Target, the ribosomal silencing factor RsfS from Clostridia: MQEKELALQATQILYDHRAQDILGLRVAHLTVVTDYLVIASGTNALHVRALQEYLEEELEKKGVVRRRVEGEASGRWVVLDYGSVIVHLFHPEERAYYRLERLWDDGQNRLELPFNEDELVRERV

Starting nanobody: QVQLVESGGGLVQPGGSLRLSCVASGFTLGPYFMNWFRQAPGKEREFVAGVLNLGGFTYYADSVKGRFTVSRDDAKNTVYLQMNSLKPEDTGVYYCKRIDLSSGEELWGQGTQVTVSS

Predicted starting complex, target first:
Amino acid sequence: MQEKELALQATQILYDHRAQDILGLRVAHLTVVTDYLVIASGTNALHVRALQEYLEEELEKKGVVRRRVEGEASGRWVVLDYGSVIVHLFHPEERAYYRLERLWDDGQNRLELPFNEDELVRERV
Amino acid sequence: QVQLVESGGGLVQPGGSLRLSCVASGFTLGPYFMNWFRQAPGKEREFVAGVLNLGGFTYYADSVKGRFTVSRDDAKNTVYLQMNSLKPEDTGVYYCKRIDLSSGEELWGQGTQVTVSS
Repeated sequence: MQEKELALQATQILYDHRAQDILGLRVAHLTVVTDYLVIASGTNALHVRALQEYLEEELEKKGVVRRRVEGEASGRWVVLDYGSVIVHLFHPEERAYYRLERLWDDGQNRLELPFNEDELVRERV
Repeated sequence: QVQLVESGGGLVQPGGSLRLSCVASGFTLGPYFMNWFRQAPGKEREFVAGVLNLGGFTYYADSVKGRFTVSRDDAKNTVYLQMNSLKPEDTGVYYCKRIDLSSGEELWGQGTQVTVSS
């Protein structure tokens, strides 16, 4: 399935580039606007902008080009619209302030991610 | 009290224009994805347009693309729907909706009637 696969590939790319608090949400039953949300944090504004660039570059290599982007100048909340998937990249302060996932997480719609963040955190400690 | 109140509906001829407003009370628009839906008699509510909080990303049903424009003014706590080139098929009650699953409830306005008739 192209839409779910795109969402999972986005989470994998973000994970490979050290994004934090990565979340995938299935939202097609909640809105007609998109099928999936991907939410992640960088560690600072520069990292958020780097994550945006990595994501765009890696997906473009796979033939997937974003439709729209907003917020890229500040690096505090960047939104990338891929149509069936919308990616939200946050500075940690904005992630904590807005808590966007609370608006969309119904307790049963989280994607099972293709990686284990617990193992990464353990290796870095 | 948390509520959404729509206004600006009315009777208009085909090809005409209307501007709807949705005023939020008891909360600030801030983080919310704000949407317009409409319902023709005997039909289910259908998505019309939505606007994300950041950057004002807008989304439109195919039936209204190029004719309708959604926007928000957070300083006035208001969402707008500019409807141009109206068709009889646009007739219905237009509702404003806030998405927020953390509260466990959907917040809808009471609606405003739009009638497009010659």

The site spans target strand residues (including R68, E70, W77, V79, D81, I86 and H88), helical residues between Y98 and W104, and loops including L30 to V33, D105 and D106. All structures and binding effects here are computed, not measured. Numbering is sequential along each chain, with no antibody scheme. The starting nanobody, which has no reliable pose, is the first baseline.

## Variant 1

G to I at position 55 (CDR2) with S to L at position 103 (CDR3): a better predicted binder, and the new baseline. A pose emerges with I55 against target V79, while the binder's L103 makes no lasting contact. That hydrophobic pairing may help, but neither mutation is tested alone.

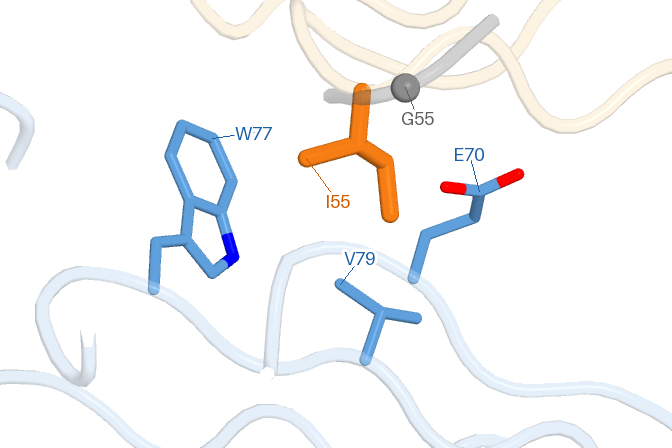
G to I at position 55 near target E70, W77 and V79, with the old side chain gray, the new orange and target residues blue. Each close-up shows one of several predicted models, with close polar atoms joined by dashes; the discussion ignores those that don't recur across predictions.

## Variant 2

By the model's reckoning, F to D at position 57 (CDR2) binds far more weakly than the baseline. F57 covers target R68, V69, E70, V79 and D81; with aspartate, no dependable pose remains. Losing the ring and adding negative charge beside two acids probably both hurt.

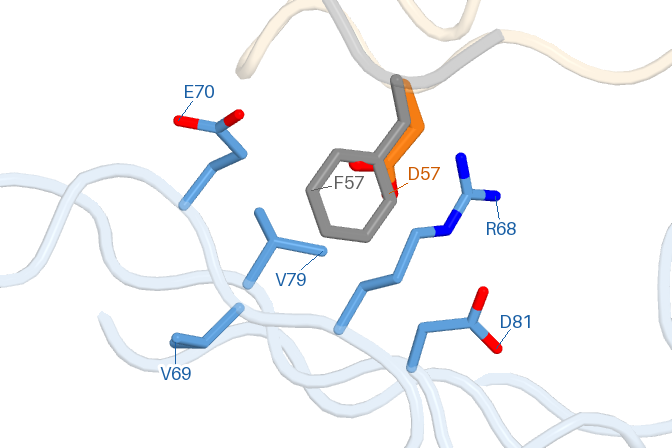
F to D at position 57, overlaid on the earlier pose, with target R68, E70, V79 and D81.

## Variant 3

According to the model, F to S at position 33 (CDR1) with Y to T at position 59 (CDR2) decreases binding. Both original rings touch target V33, and F33 also meets target W104. The pose becomes uncertain, plausibly because small polar replacements cannot cover that greasy surface.

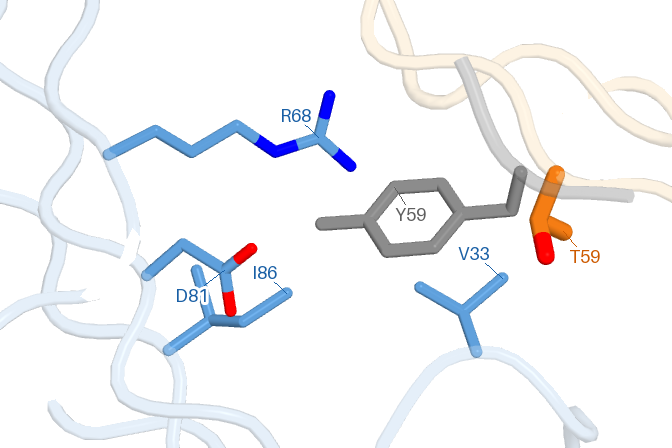
Y to T at position 59, with target V33, D81 and I86.

## Variant 4

Next is I to T at position 55 with S to D at position 102 (CDR3), predicted to bind more loosely. In the baseline, I55 meets target V79, and S102 hydrogen bonds to target R102, including backbone to backbone. An acid beside arginine sounds attractive, but the model no longer settles on a pose, and either mutation could be responsible.

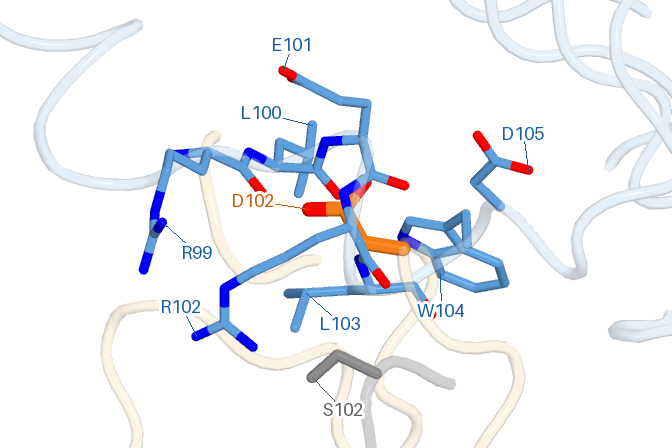
S to D at position 102, overlaid on the earlier pose, with target R99 through D105.

## Variant 5

My read on Y to R at position 32 (CDR1): probably a large gain in predicted affinity, so it becomes the baseline. Both side chains rest on target L103. The binder's P31 picks up target W77, while its D100 loses a salt bridge to target R102. The loop may sit better, though these contacts hardly explain so large a gain.

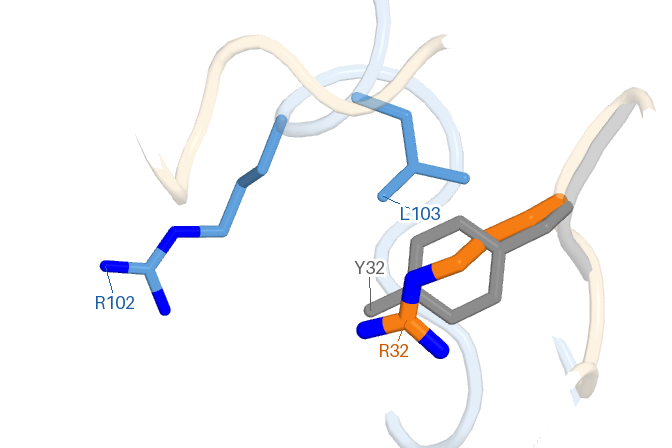
Y to R at position 32, with target R102 and L103.

## Variant 6

What L to R at position 54 (CDR2) does to predicted binding is weaken it. Leucine lies against target W77 and Y98. Arginine keeps Y98 and hydrogen bonds to it, but leaves W77, suggesting that nonpolar contact with both rings is worth more.

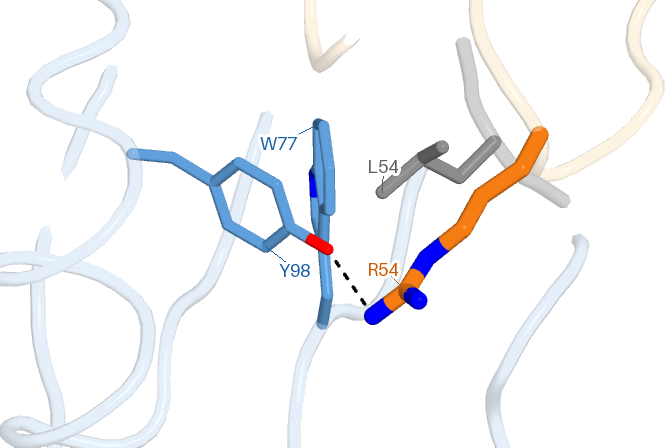
L to R at position 54, with target W77 and Y98.

## Variant 7

L to Y at position 52 (CDR2): a much worse binder in the model. Leucine nestles against target I86 and H88, whereas tyrosine yields no trustworthy pose. I suspect the rigid ring is too bulky here.

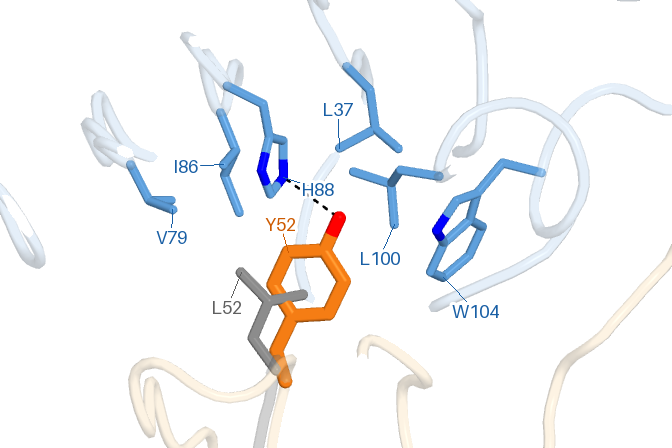
L to Y at position 52, with target V79, I86, H88 and W104.

## Variant 8

By the model's reckoning, R to L at position 32 with L to R at position 54 is far weaker than the baseline. L32 still touches target L103, and R54 again trades target W77 for a hydrogen bond to Y98. The drop exceeds that of R54 alone, suggesting R32 offers something leucine lacks.

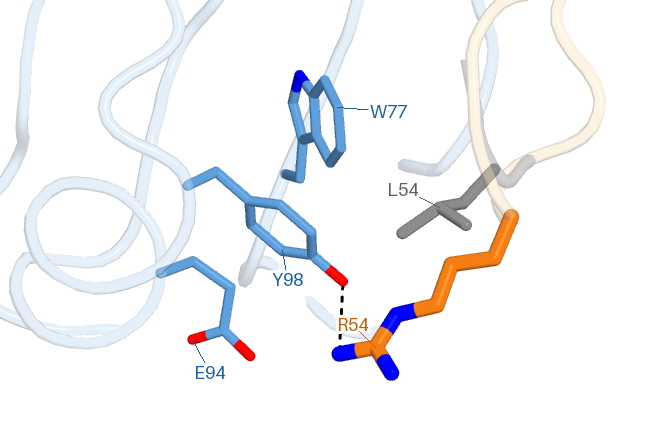
L to R at position 54, with target W77, E94 and Y98.

## Variant 9

The model says L to R at position 54 with L to V at position 101 (CDR3) sharply decreases binding. R54 retains only its hydrogen bond to target Y98. Valine keeps leucine's contacts with target L30, L103, W104 and D106, including the backbone hydrogen bond to L103, so the lost packing is at position 54.

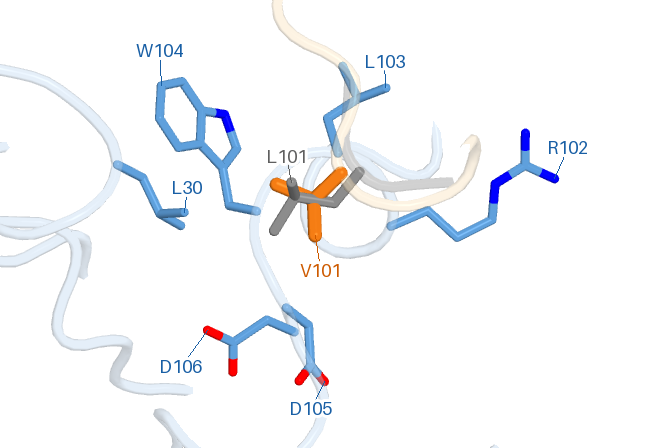
L to V at position 101, with target L30, L103, W104 and D106.

## Variant 10

Here it is I to E at position 99 (CDR3) with L to V at position 101, computed to bind far more loosely. E99 still meets target W104, and V101 keeps leucine's partners. Elsewhere, L52 gains target W77, but F33, N53 and I55 lose target V33, W77 and E70, respectively. Placing a charge against tryptophan may unsettle the interface.

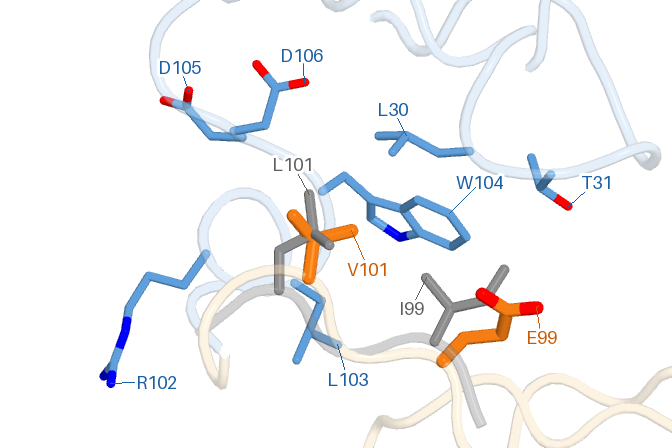
I to E at position 99 and L to V at position 101, with target L30, T31, L103 and W104.

## Variant 11

My read on R to L at position 32 with L to V at position 101: probably a loss in predicted affinity. Both positions keep their contacts, but the binder's P31 slips off target W77. That contact arrived with R32, hinting that arginine helps position CDR1.

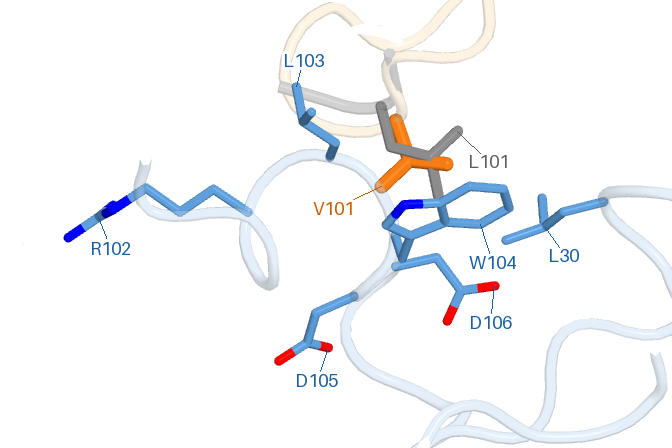
L to V at position 101, with target L30 and R102 through D106.

## Variant 12

What L to Y at position 52 with L to V at position 101 does to modelled binding is weaken it greatly. Y52 touches target H88 but not I86, while V101's contacts hold. The binder's S102 gains a hydrogen bond to the target R102 backbone, but P31 loses target L103 and N53 loses target W77. The larger ring may be displacing its neighbors.

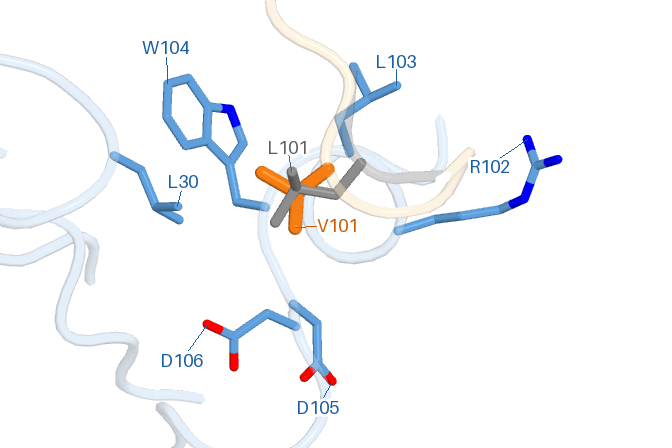
L to V at position 101, beside target L30, L103, W104 and D106.

## Variant 13

L to Y at position 52 with L to R at position 54: a far worse predicted binder. Y52 hydrogen bonds to target H88 and reaches W104, and R54 hydrogen bonds to target Y98. Those bonds apparently cannot replace the leucines' packing on target I86 and W77.

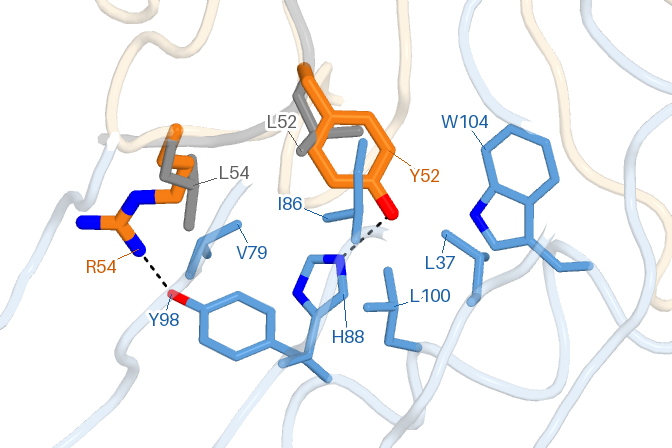
L to Y at position 52 and L to R at position 54, with target I86, H88, Y98 and W104.

## Variant 14

By the model's reckoning, P to L at position 31 (CDR1) with Y to F at position 59 is much weaker than the baseline. L31 keeps target W77 and Y98 but swaps target L103 for L100, and R32 loses target L103 too. F59 keeps target V33 and I86, dropping D81. Proline's rigidity may be what holds CDR1 in place.

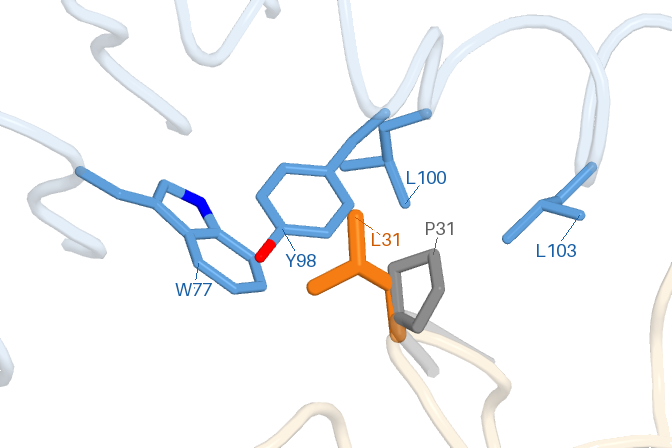
P to L at position 31, with target W77, Y98, L100 and L103.

## Variant 15

According to the model, P to G at position 31 with N to Q at position 53 (CDR2) greatly decreases binding. P31 contacts target W77, Y98 and L103, and N53 also touches W77; the variant has no reliable pose. Glycine plausibly costs both packing and stiffness, though glutamine may contribute.

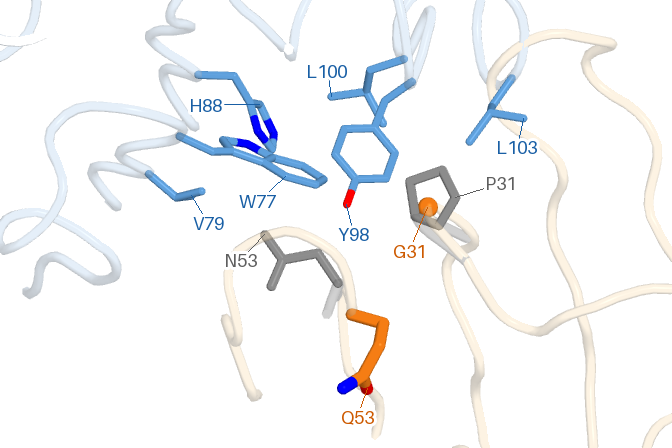
P to G at position 31 and N to Q at position 53, overlaid on the earlier pose, with target W77, Y98 and L103.

## Variant 16

This one pairs L to S at position 54 with Y to F at position 59, and is predicted to bind more loosely. Serine only grazes target W77 and Y98, while F59 again keeps target V33 and I86 without D81. As with arginine, poorer coverage of the aromatic pair is a likely cost.

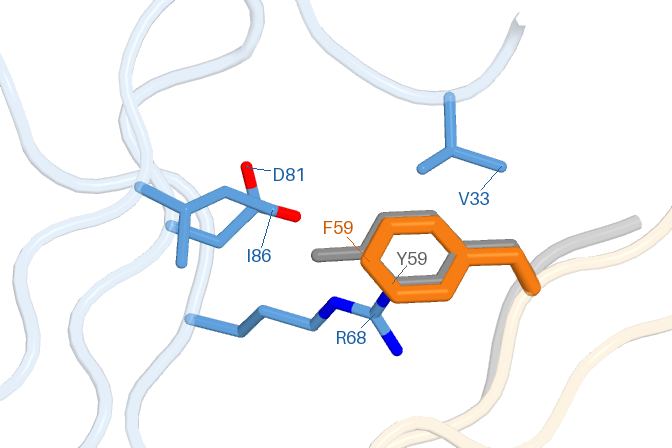
Y to F at position 59, with target V33, R68, D81 and I86.

## Variant 17

My read on Y to F at position 59 with L to V at position 101: probably a gain in predicted affinity, and both enter the baseline. F59 holds target V33 and I86 without D81. V101 adds target D105 to leucine's contacts, although the binder's S102 loses its packing and backbone bond with target R102. Slightly smaller side chains may fit better, but neither can be credited alone. Their earlier losses may have come from the mutations accompanying them.

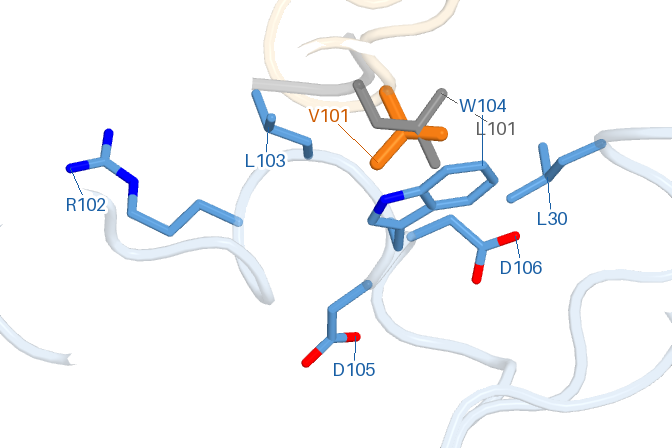
L to V at position 101, with target L30, L103, W104, D105 and D106.

## Variant 18

What I to D at position 99 does to computed binding is weaken it, so the baseline stays. Isoleucine packs against target W104; aspartate leaves it and merely brushes target L30 and T31. Together with the glutamate result, this suggests an acid is a poor partner for that tryptophan.

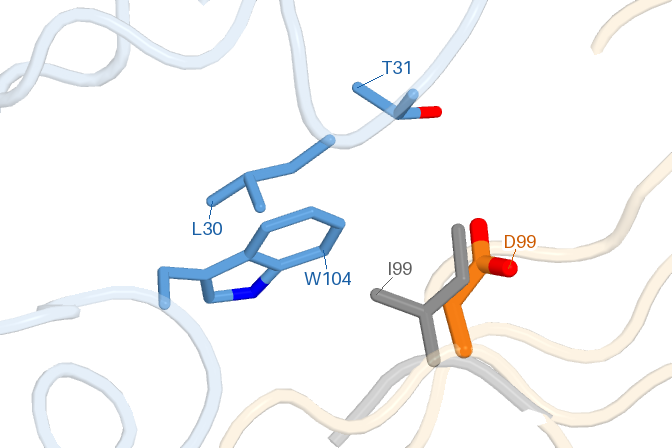
I to D at position 99, with target L30, T31 and W104.

## What the predictions favor

The best design overall is variant 17: QVQLVESGGGLVQPGGSLRLSCVASGFTLGPRFMNWFRQAPGKEREFVAGVLNLIGFTFYADSVKGRFTVSRDDAKNTVYLQMNSLKPEDTGVYYCKRIDVSLGEELWGQGTQVTVSS

It carries R32, I55, F59, V101 and L103, has a confidently modelled interface, and is predicted to bind far better than the start.

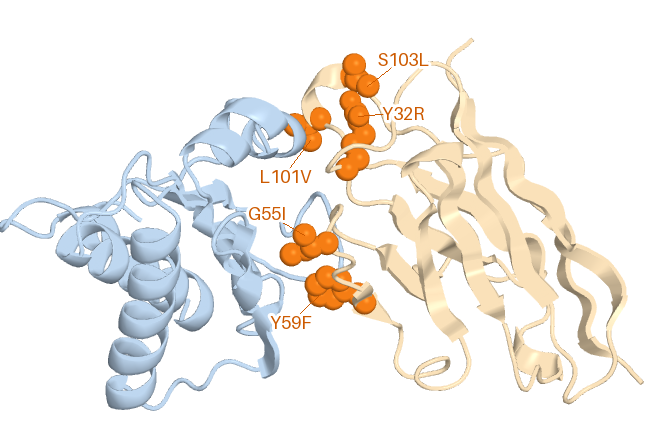
The final complex, with the target pale blue, the binder pale orange and side chains that differ from the start as orange spheres.

The predictions favor mostly nonpolar coverage of this site. In CDR1, that means rigid P31 against target W77, Y98 and L103, and F33 against target V33 and W104. Position 32, beside target L103, prefers arginine for reasons the contacts leave unclear.

In CDR2, they favor leucine at 52 against target H88, leucine at 54 across target W77 and Y98, phenylalanine at 57 over the target strands, and an aromatic ring at 59 on target V33 and I86. I55, which ends up against target E70, is never tested alone. In CDR3, they favor hydrophobic I99 on target W104 and a compact aliphatic residue at 101, whose backbone bonds to target L103.

Avoid acids at binder positions 57 and 99, tyrosine at 52, polar residues at 54, and probably replacing P31. Above all, trading hydrophobic packing for a new hydrogen bond repeatedly lowers predicted binding.